Designing a nanobody against protein adenylyltransferase

The surface that this nanobody covers on protein adenylyltransferase consists of two helical stretches and the loops on either side of the second. It mixes exposed hydrophobic side chains with acidic ones.

Target sequence: MSRDIAQVVREKREEILRISASHGAHNGRVFGSVARGEAGPDSDVDFLVDMGPEHSPWFPGGLLMDLQDLLGCQVDILTEDALHWYIRDRVLEEAVPL

Starting nanobody: QVQLVETGGGLVQPGGSLRLSCTASGFTISDYNMHWVRQAPGKGLEWLSSINRNRGYTSYADSVKGRFTISRDNAKNTLYLQMNSLQPDDTAVYFCARFGSYYDGEYDYYWGQGTQVTVSS

Predicted complex (target, then binder):
């Protein structure tokens, strides 16, 4: 069933944070079209996270799959260190905490 | 008994292509999220790609996006990795893997034996 993905993210905030923590991620934030209020029904959800020192060597594959199962849409996950220099400042400014 | 067997590796020239196969037994491949990872000489494991069990969404590491394609054939219970534009840095042992999901209560991990890919002129 297609829903407003921004609303789904808000409704499932606590579960997103728990799943992220189970993979060793914290400080979860949303950026991109969802953060800008421009998301459509088929939009991806872009998350920005910080990784703790103890995370799986196959990160972020497992987290991606778990969040896609939860949200029913395509998900992307980035860390601050992985941000391309060209977009880094804009992403950090628009990112909204979960 | 869960078993994953990778095939299709080999020696290829830079710019070449290979298709890796991973045949699963003991479970139905479409019931699980499936992954490809690799280990280059002297390095740790690197996640490459995943395909979601429910909707078939695919995800890729930046290092392979646009060059590699994950797919599955549920009738053959087989996972694939199509690798194009191969470069020497892609030299590694490639593994398919089944990771448990968050809702399974624990992360069970199953791996194949791996298949060697060597990219050299």
């Amino acid at each position: 069933m297609s829903r407003d993905i921004a609303q789904v993210v808000r409704e499932k905030r606590e579960e997103i944070l728990r799943i992220s923590a189970s993979h060793g991620a914290h400080n979860g934030r949303v950026f991109g079209s969802v953060a800008r209020g421009e998301a459509g029904p088929d939009s991806d959800v872009d998350f920005l996270v910080d990784m703790g020192p103890e995370h799986s060597p196959w990160f972020p594959g497992g987290l991606l799959m778990d969040l896609q199962d939860l949200l029913g849409c395509q998900v992307d996950i980035l860390t601050e260190d992985a941000l391309h220099w060209y977009i880094r400042d804009r992403v950090l400014e628009e990112a909204v905490p979960l | 008994q869960v078993q994953l067997v990778e095939t299709g590796g080999g020696l290829v020239q830079p710019g070449g292509s290979l298709r890796l196969s991973c045949t699963a037994s003991g479970f139905t491949i479409s019931d699980y999220n499936m992954h490809w990872v690799r280990q280059a000489p002297g390095k740790g494991l690197e996640w490459l790609s995943s395909i979601n069990r429910n909707r078939g969404y695919t995800s890729y590491a930046d290092s392979v996006k646009g060059r590699f394609t994950i797919s599955r054939d549920n009738a053959k219970n087989t996972l694939y990795l199509q690798m194009n534009s191969l470069q020497p840095d892609d030299t590694a042992v490639y593994f398919c893997a089944r990771f448990g999901s968050y809702y399974d209560g624990e992360y069970d991990y199953y791996w194949g034996q791996g298949t060697q890919v060597t990219v050299s002129s």

Numbering is sequential along each chain, not by an antibody scheme, and residues belong to the binder unless marked as the target's. At the start, CDR2 lies along target M65, Q68, D69 and the G72 to Q74 loop. CDR3 reaches target E15, I19, S22 and D66, and joins the framework around target W58.

All structures and binding outcomes here are computed, with no affinity measurements behind them. Each step changes the parent, the best design so far, and is compared with it.

Step 1. What does N52S+Y57T, which shortens two CDR2 side chains, do? Prediction: the modelled interface deteriorates sharply, and the parent stays. In the parent, N52 hydrogen-bonds to target D69 and the M65 backbone, while Y57 lies across target Q68 and the G72 to Q74 loop. The variant cannot be placed reliably, so lost reach is only a plausible explanation.

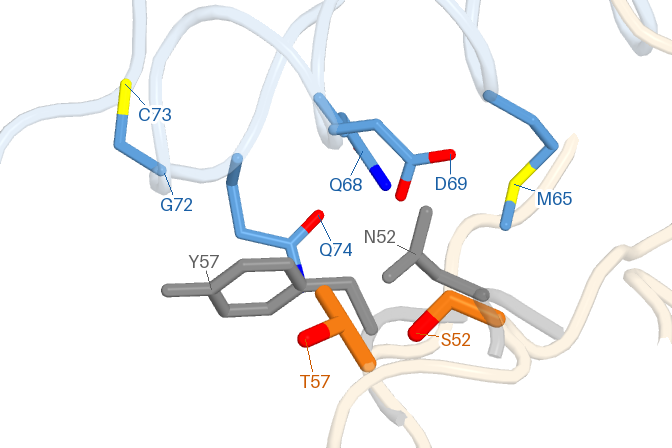
Y57T and N52S near target M65, D69 and Q74, with old side chains gray, new ones orange and target residues blue. Only one of the repeated predictions is pictured each time, with dashes for its possible hydrogen bonds; only those that persist from model to model count as bonds in the text.

Step 2. How does R55G+F99W fare? Prediction: computed binding goes far down. The parent's R55 bonds to the backbone of target G72, and F99 in CDR3 rests against target W58. No dependable complex emerges to show whether a looser CDR2 or a bulkier ring is responsible.

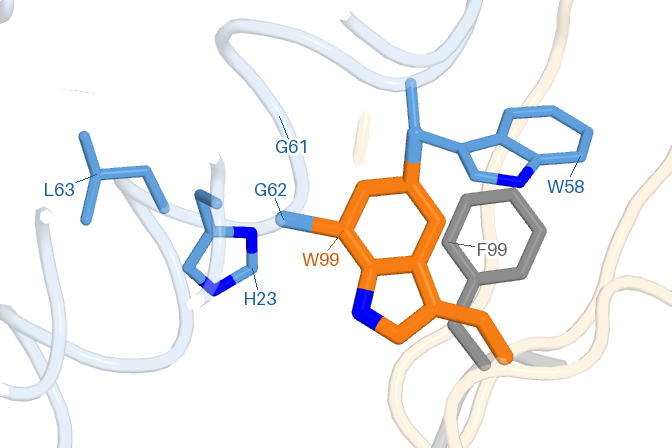
F99W beside target W58, G61 and G62.

Step 3. What follows from S59Y+Y103R? Prediction: the pair is strongly deleterious. It replaces the hydrogen-bond partners of target Q68 and E15, respectively. Arginine might seem suited to a glutamate, but the binder's placement is too uncertain to show such a pairing.

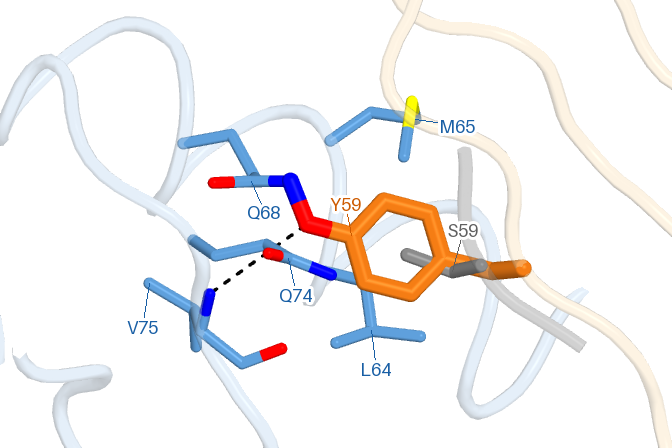
S59Y beside target L64, Q68 and Q74.

Step 4. And R53H+Y109W? Prediction: computed binding is about unchanged, and the parent is kept. H53 gives up the salt bridge to target D69, while W109 leans on target W58 as tyrosine does. The salt bridge appears dispensable, unless the larger ring compensates.

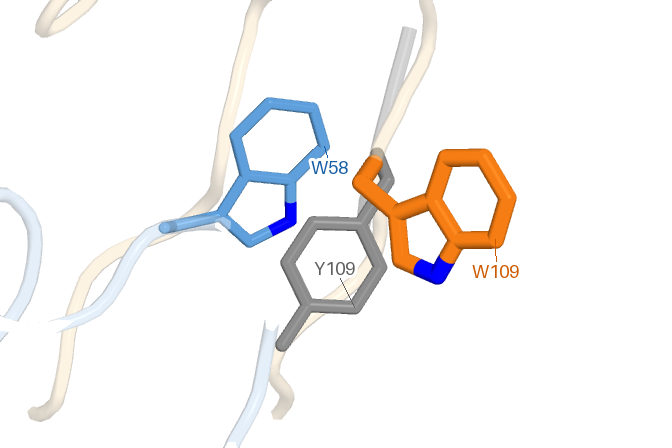
Y109W next to target W58.

Step 5. What happens when N52L+Y102F removes polar groups from CDR2 and CDR3? Prediction: the pair is neutral and is not carried forward. L52 trades hydrogen bonds for nonpolar contact with target M65, Q68 and D69. F102 keeps its backbone bond to target D66 and its place against target I19 and S22, and adds target R18, suggesting that the hydroxyl matters little.

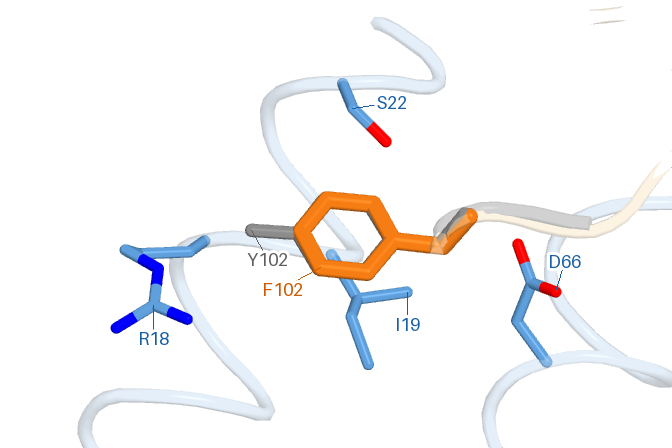
Y102F among target R18, I19, S22 and D66.

Step 6. What do the two valines of Y102V+Y109V bring? Prediction: the modelled interface deteriorates. V109 still meets target W58, but V102 loses target S22 and the backbone bond to target D66, and neighbouring Y103 leaves target E15. A short, branched side chain may support this part of CDR3 less well than a ring.

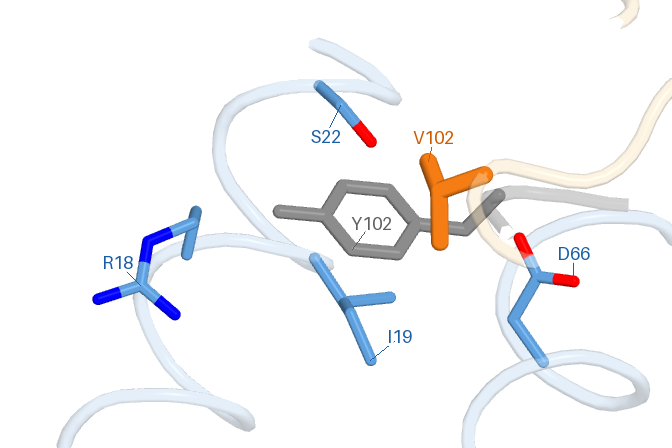
Y102V with target I19, S22 and D66.

Step 7. How does the design respond to H35K+S59Y? Prediction: computed binding drops steeply. In the parent, H35 of CDR1 grazes target G61, G62 and M65, and S59 bonds to target Q68. The variant has no trustworthy placement. S59Y has now appeared in two large losses, which hints at crowding without isolating it.

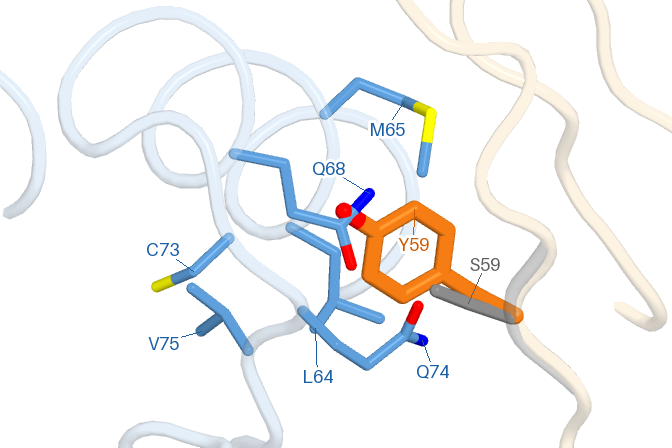
S59Y near target L64, Q68 and Q74, with the variant laid onto the parent's pose.

Step 8. What about Y57Q+S59L, both in CDR2? Prediction: this is highly deleterious. The changes remove the ring covering the target's G72 to Q74 loop and the hydroxyl bonded to target Q68. Either could matter, since the model settles on no reliable arrangement.

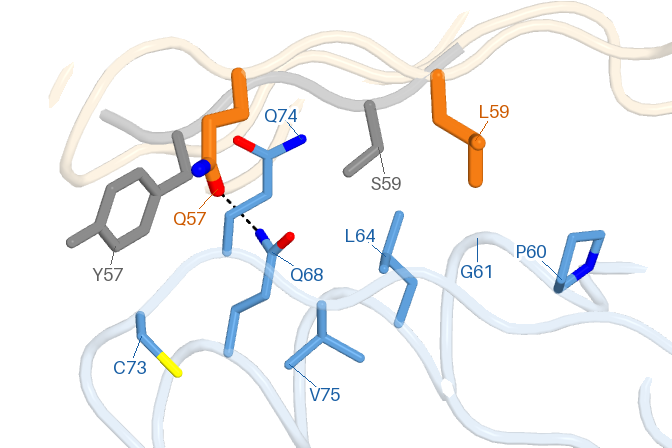
Y57Q and S59L near target L64, Q68, C73 and Q74.

Step 9. Where does Y57A+Y107F lead? Prediction: computed binding goes down. A57 only brushes target Q68 and Q74 and loses the bond to target G72. F107 sits against target S22 and H23, but without tyrosine's hydrogen bonds to them and to target D66. Both losses may contribute.

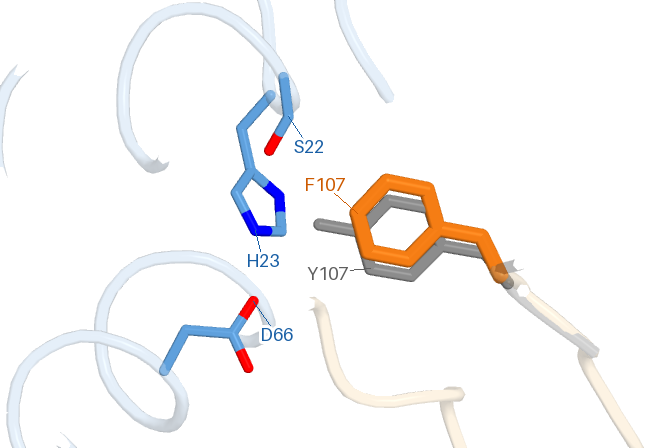
Y107F beside target S22, H23 and D66.

Step 10. What comes of adding charges with T58K+F99D? Prediction: the modelled interface improves, and this becomes the parent. K58 keeps threonine's bond to target Q74, which uses the binder's backbone. D99 stays against target W58 and adds a hydrogen bond to it, while H35 also comes into contact. An acceptor for the indole NH plausibly helps, although the two changes are not separated.

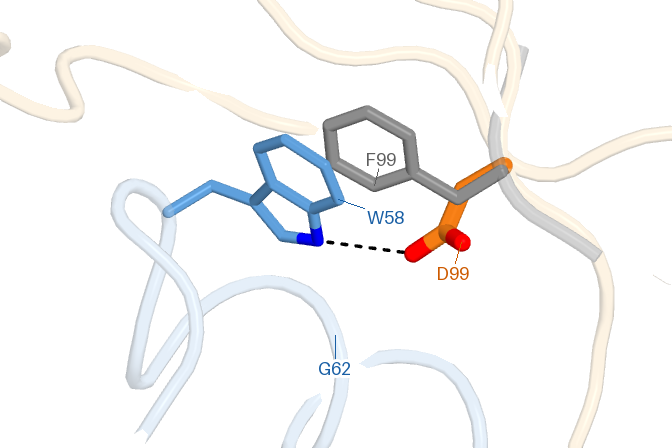
F99D with target W58 and G62.

Step 11. What is the effect of R55H+Y109R? Prediction: the pair is beneficial, and both changes join the parent. H55, like the arginine it replaces, only skims the target. R109 takes over tyrosine's contact with target W58, perhaps as a cation against the aromatic face. Nearby, N54 regains a bond to target D69 as R53 loses its salt bridge, so the contacts identify no single cause.

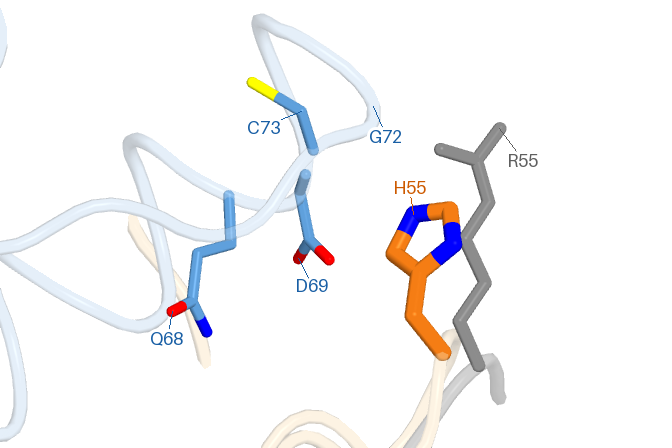
R55H near target Q68, D69 and G72.

Step 12. How does D99L+R109E compare? Prediction: computed binding falls. Both new residues still touch target W58, but leucine cannot hydrogen-bond to it, and H35, V37 and A97 lose contact with it. The pocket around this tryptophan seems to loosen.

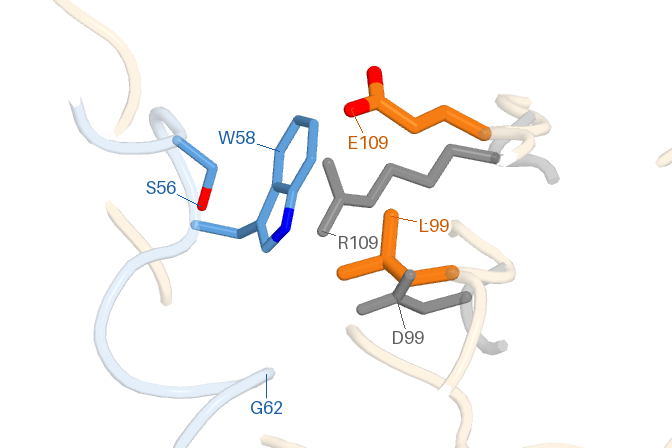
D99L and R109E around target S56, W58 and G62.

Step 13. What if H35L+H55E replaces two histidines? Prediction: the modelled interface deteriorates greatly. L35 keeps target W58 but loses target G61, and E55 makes no lasting contact. D99 also loses its bond to target W58, so H35 may help organize that pocket.

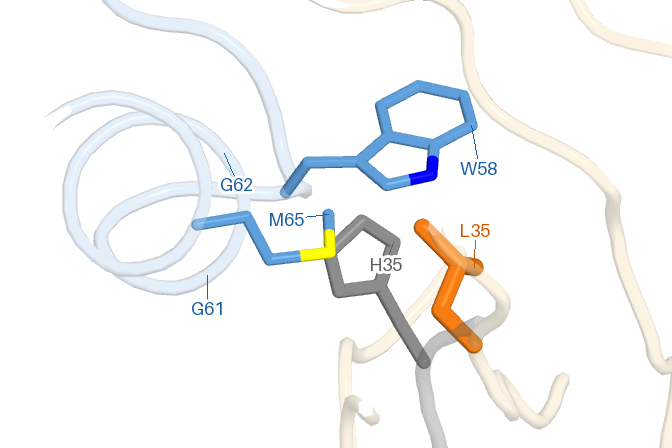
H35L among target W58, G61 and M65.

Step 14. Which way does S50N+D99L move the design? Prediction: computed binding goes down by a large margin. N50 makes only glancing contact with target M65, where serine sits snugly. L99 reaches that methionine but again lacks the bond to target W58. Extra hydrophobic contact apparently does not repay these losses.

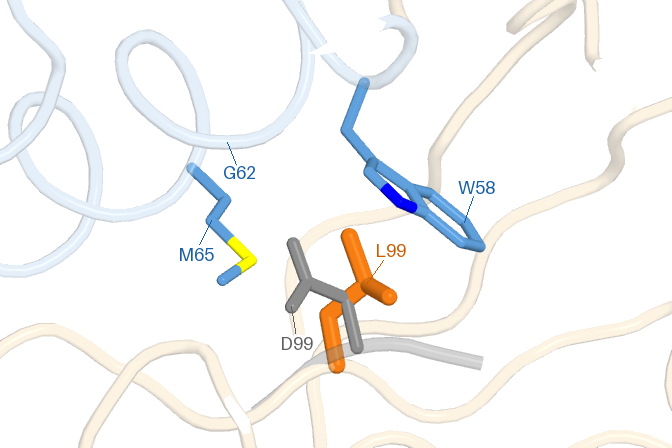
D99L near target W58, G62 and M65.

Step 15. What does H55R+Y102Q yield? Prediction: it is deleterious. The restored R55 hardly reaches target G72. Q102 loses tyrosine's contacts with target I19, S22 and D66, and Y103 loses its bond to target E15. As in step 6, a ring at 102 seems to steady CDR3.

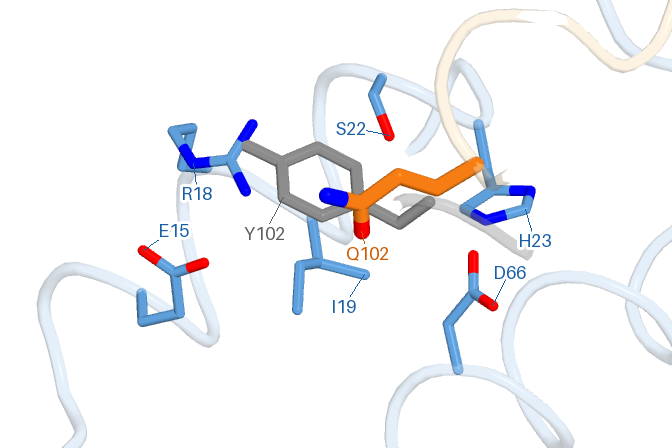
Y102Q with target E15, I19, S22 and D66.

Step 16. And what of S50Y+D99M? Prediction: the modelled interface deteriorates severely. Y50 gains contact with target L64 and a bond to target Q68, but M99 forfeits the bond to target W58, N52 leaves target M65, and N54 loses its bond to target D69. Bulk at 50 may displace its neighbours, a reminder that new contacts can cost old ones.

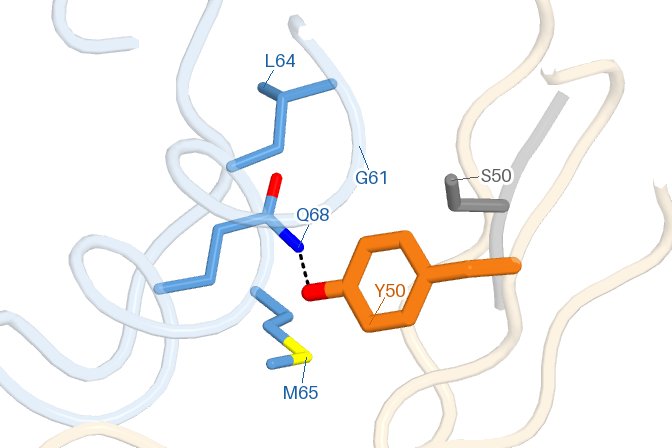
S50Y beside target L64, M65 and Q68.

Step 17. How do the smaller side chains of S50G+Y57N perform? Prediction: computed binding is far lower. G50 scarcely meets target M65, and N57 keeps only faint contact with the surface that tyrosine covers. D99 also disengages from target W58, suggesting that the disturbance spreads beyond CDR2.

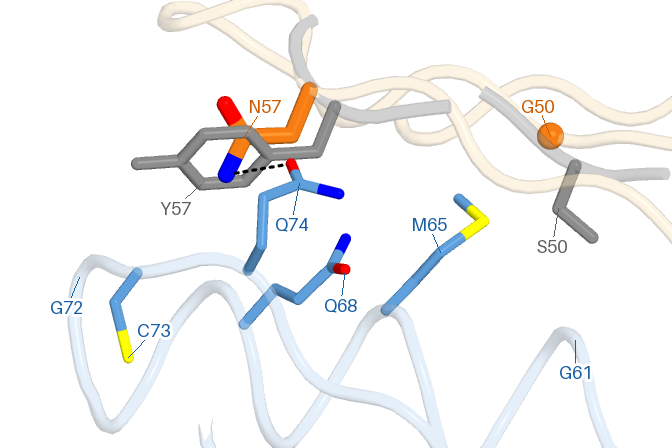
Y57N and S50G near target M65, Q68, C73 and Q74.

Step 18. What results from N33Y+G56K? Prediction: computed binding goes up, giving a new parent. Y33 in CDR1 keeps asparagine's contact with target M65 and adds hydrogen bonds to target D66 and D69, although N52 lets go of target M65 and N54 of target D69. Position 56 has no stable contact before or after, so tyrosine's longer reach is the likelier, though unisolated, explanation.

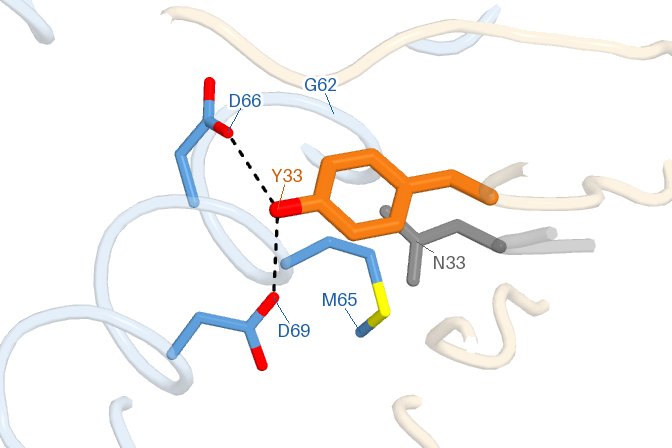
N33Y among target M65, D66 and D69.

Step 19. What does Y103S+R109Y do in CDR3? Prediction: the pair is deleterious, and the parent stands. Y109 still contacts target W58, but S103 loses target E15 and I19, and Y102 loses target I19, S22 and its bond to target D66. The adjacent rings at 102 and 103 appear to support each other.

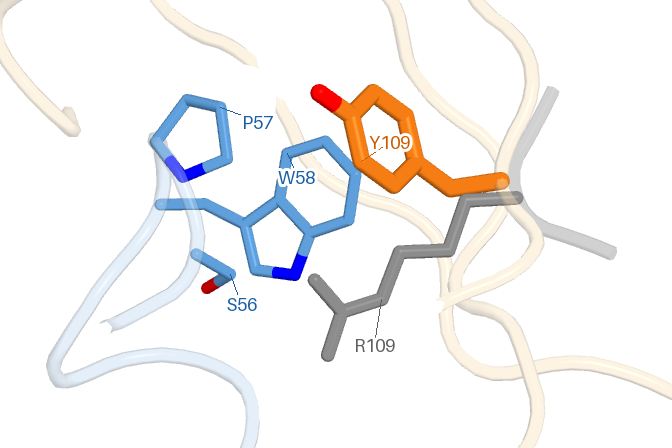
R109Y beside target S56, P57 and W58.

The best design comes from step 18 and carries N33Y+R55H+G56K+T58K+F99D+Y109R. Its predicted binding is far better than the starting design's, and its interface is modelled with confidence.

Final sequence: QVQLVETGGGLVQPGGSLRLSCTASGFTISDYYMHWVRQAPGKGLEWLSSINRNHKYKSYADSVKGRFTISRDNAKNTLYLQMNSLQPDDTAVYFCARDGSYYDGEYDRYWGQGTQVTVSS

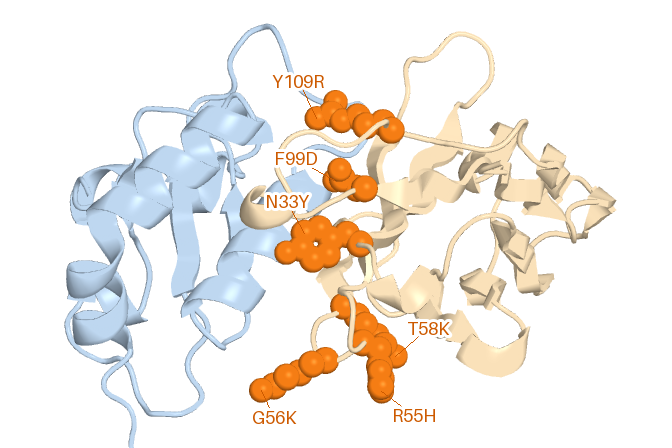
The whole final complex, with the target pale blue, the binder pale orange and side chains that differ from the start as orange spheres.

What, then, does this target want from a binder? Because every change comes paired with another, preferences at single positions are inferences. The predictions favor enclosing target W58 with V37, W47, A97 and W111, with H35 and D99 as hydrogen-bond partners and R109 alongside. Along the target's M65 to D69 stretch and the following loop, they favor tyrosines at 33 and 57, which combine broad contact with hydrogen bonding, and small polar serines at 50 and 59. Against the target's E15 to S22 helix, they favor an aromatic ring at 102, either tyrosine or phenylalanine, and tyrosine at 103.

The salt bridge from R53 appears optional, and position 52 can accept leucine. The predictions disfavor designs that remove the rings at 57, 102 or 103, replace H35 or the serines at 50 and 59, or exchange D99 for a hydrophobic residue.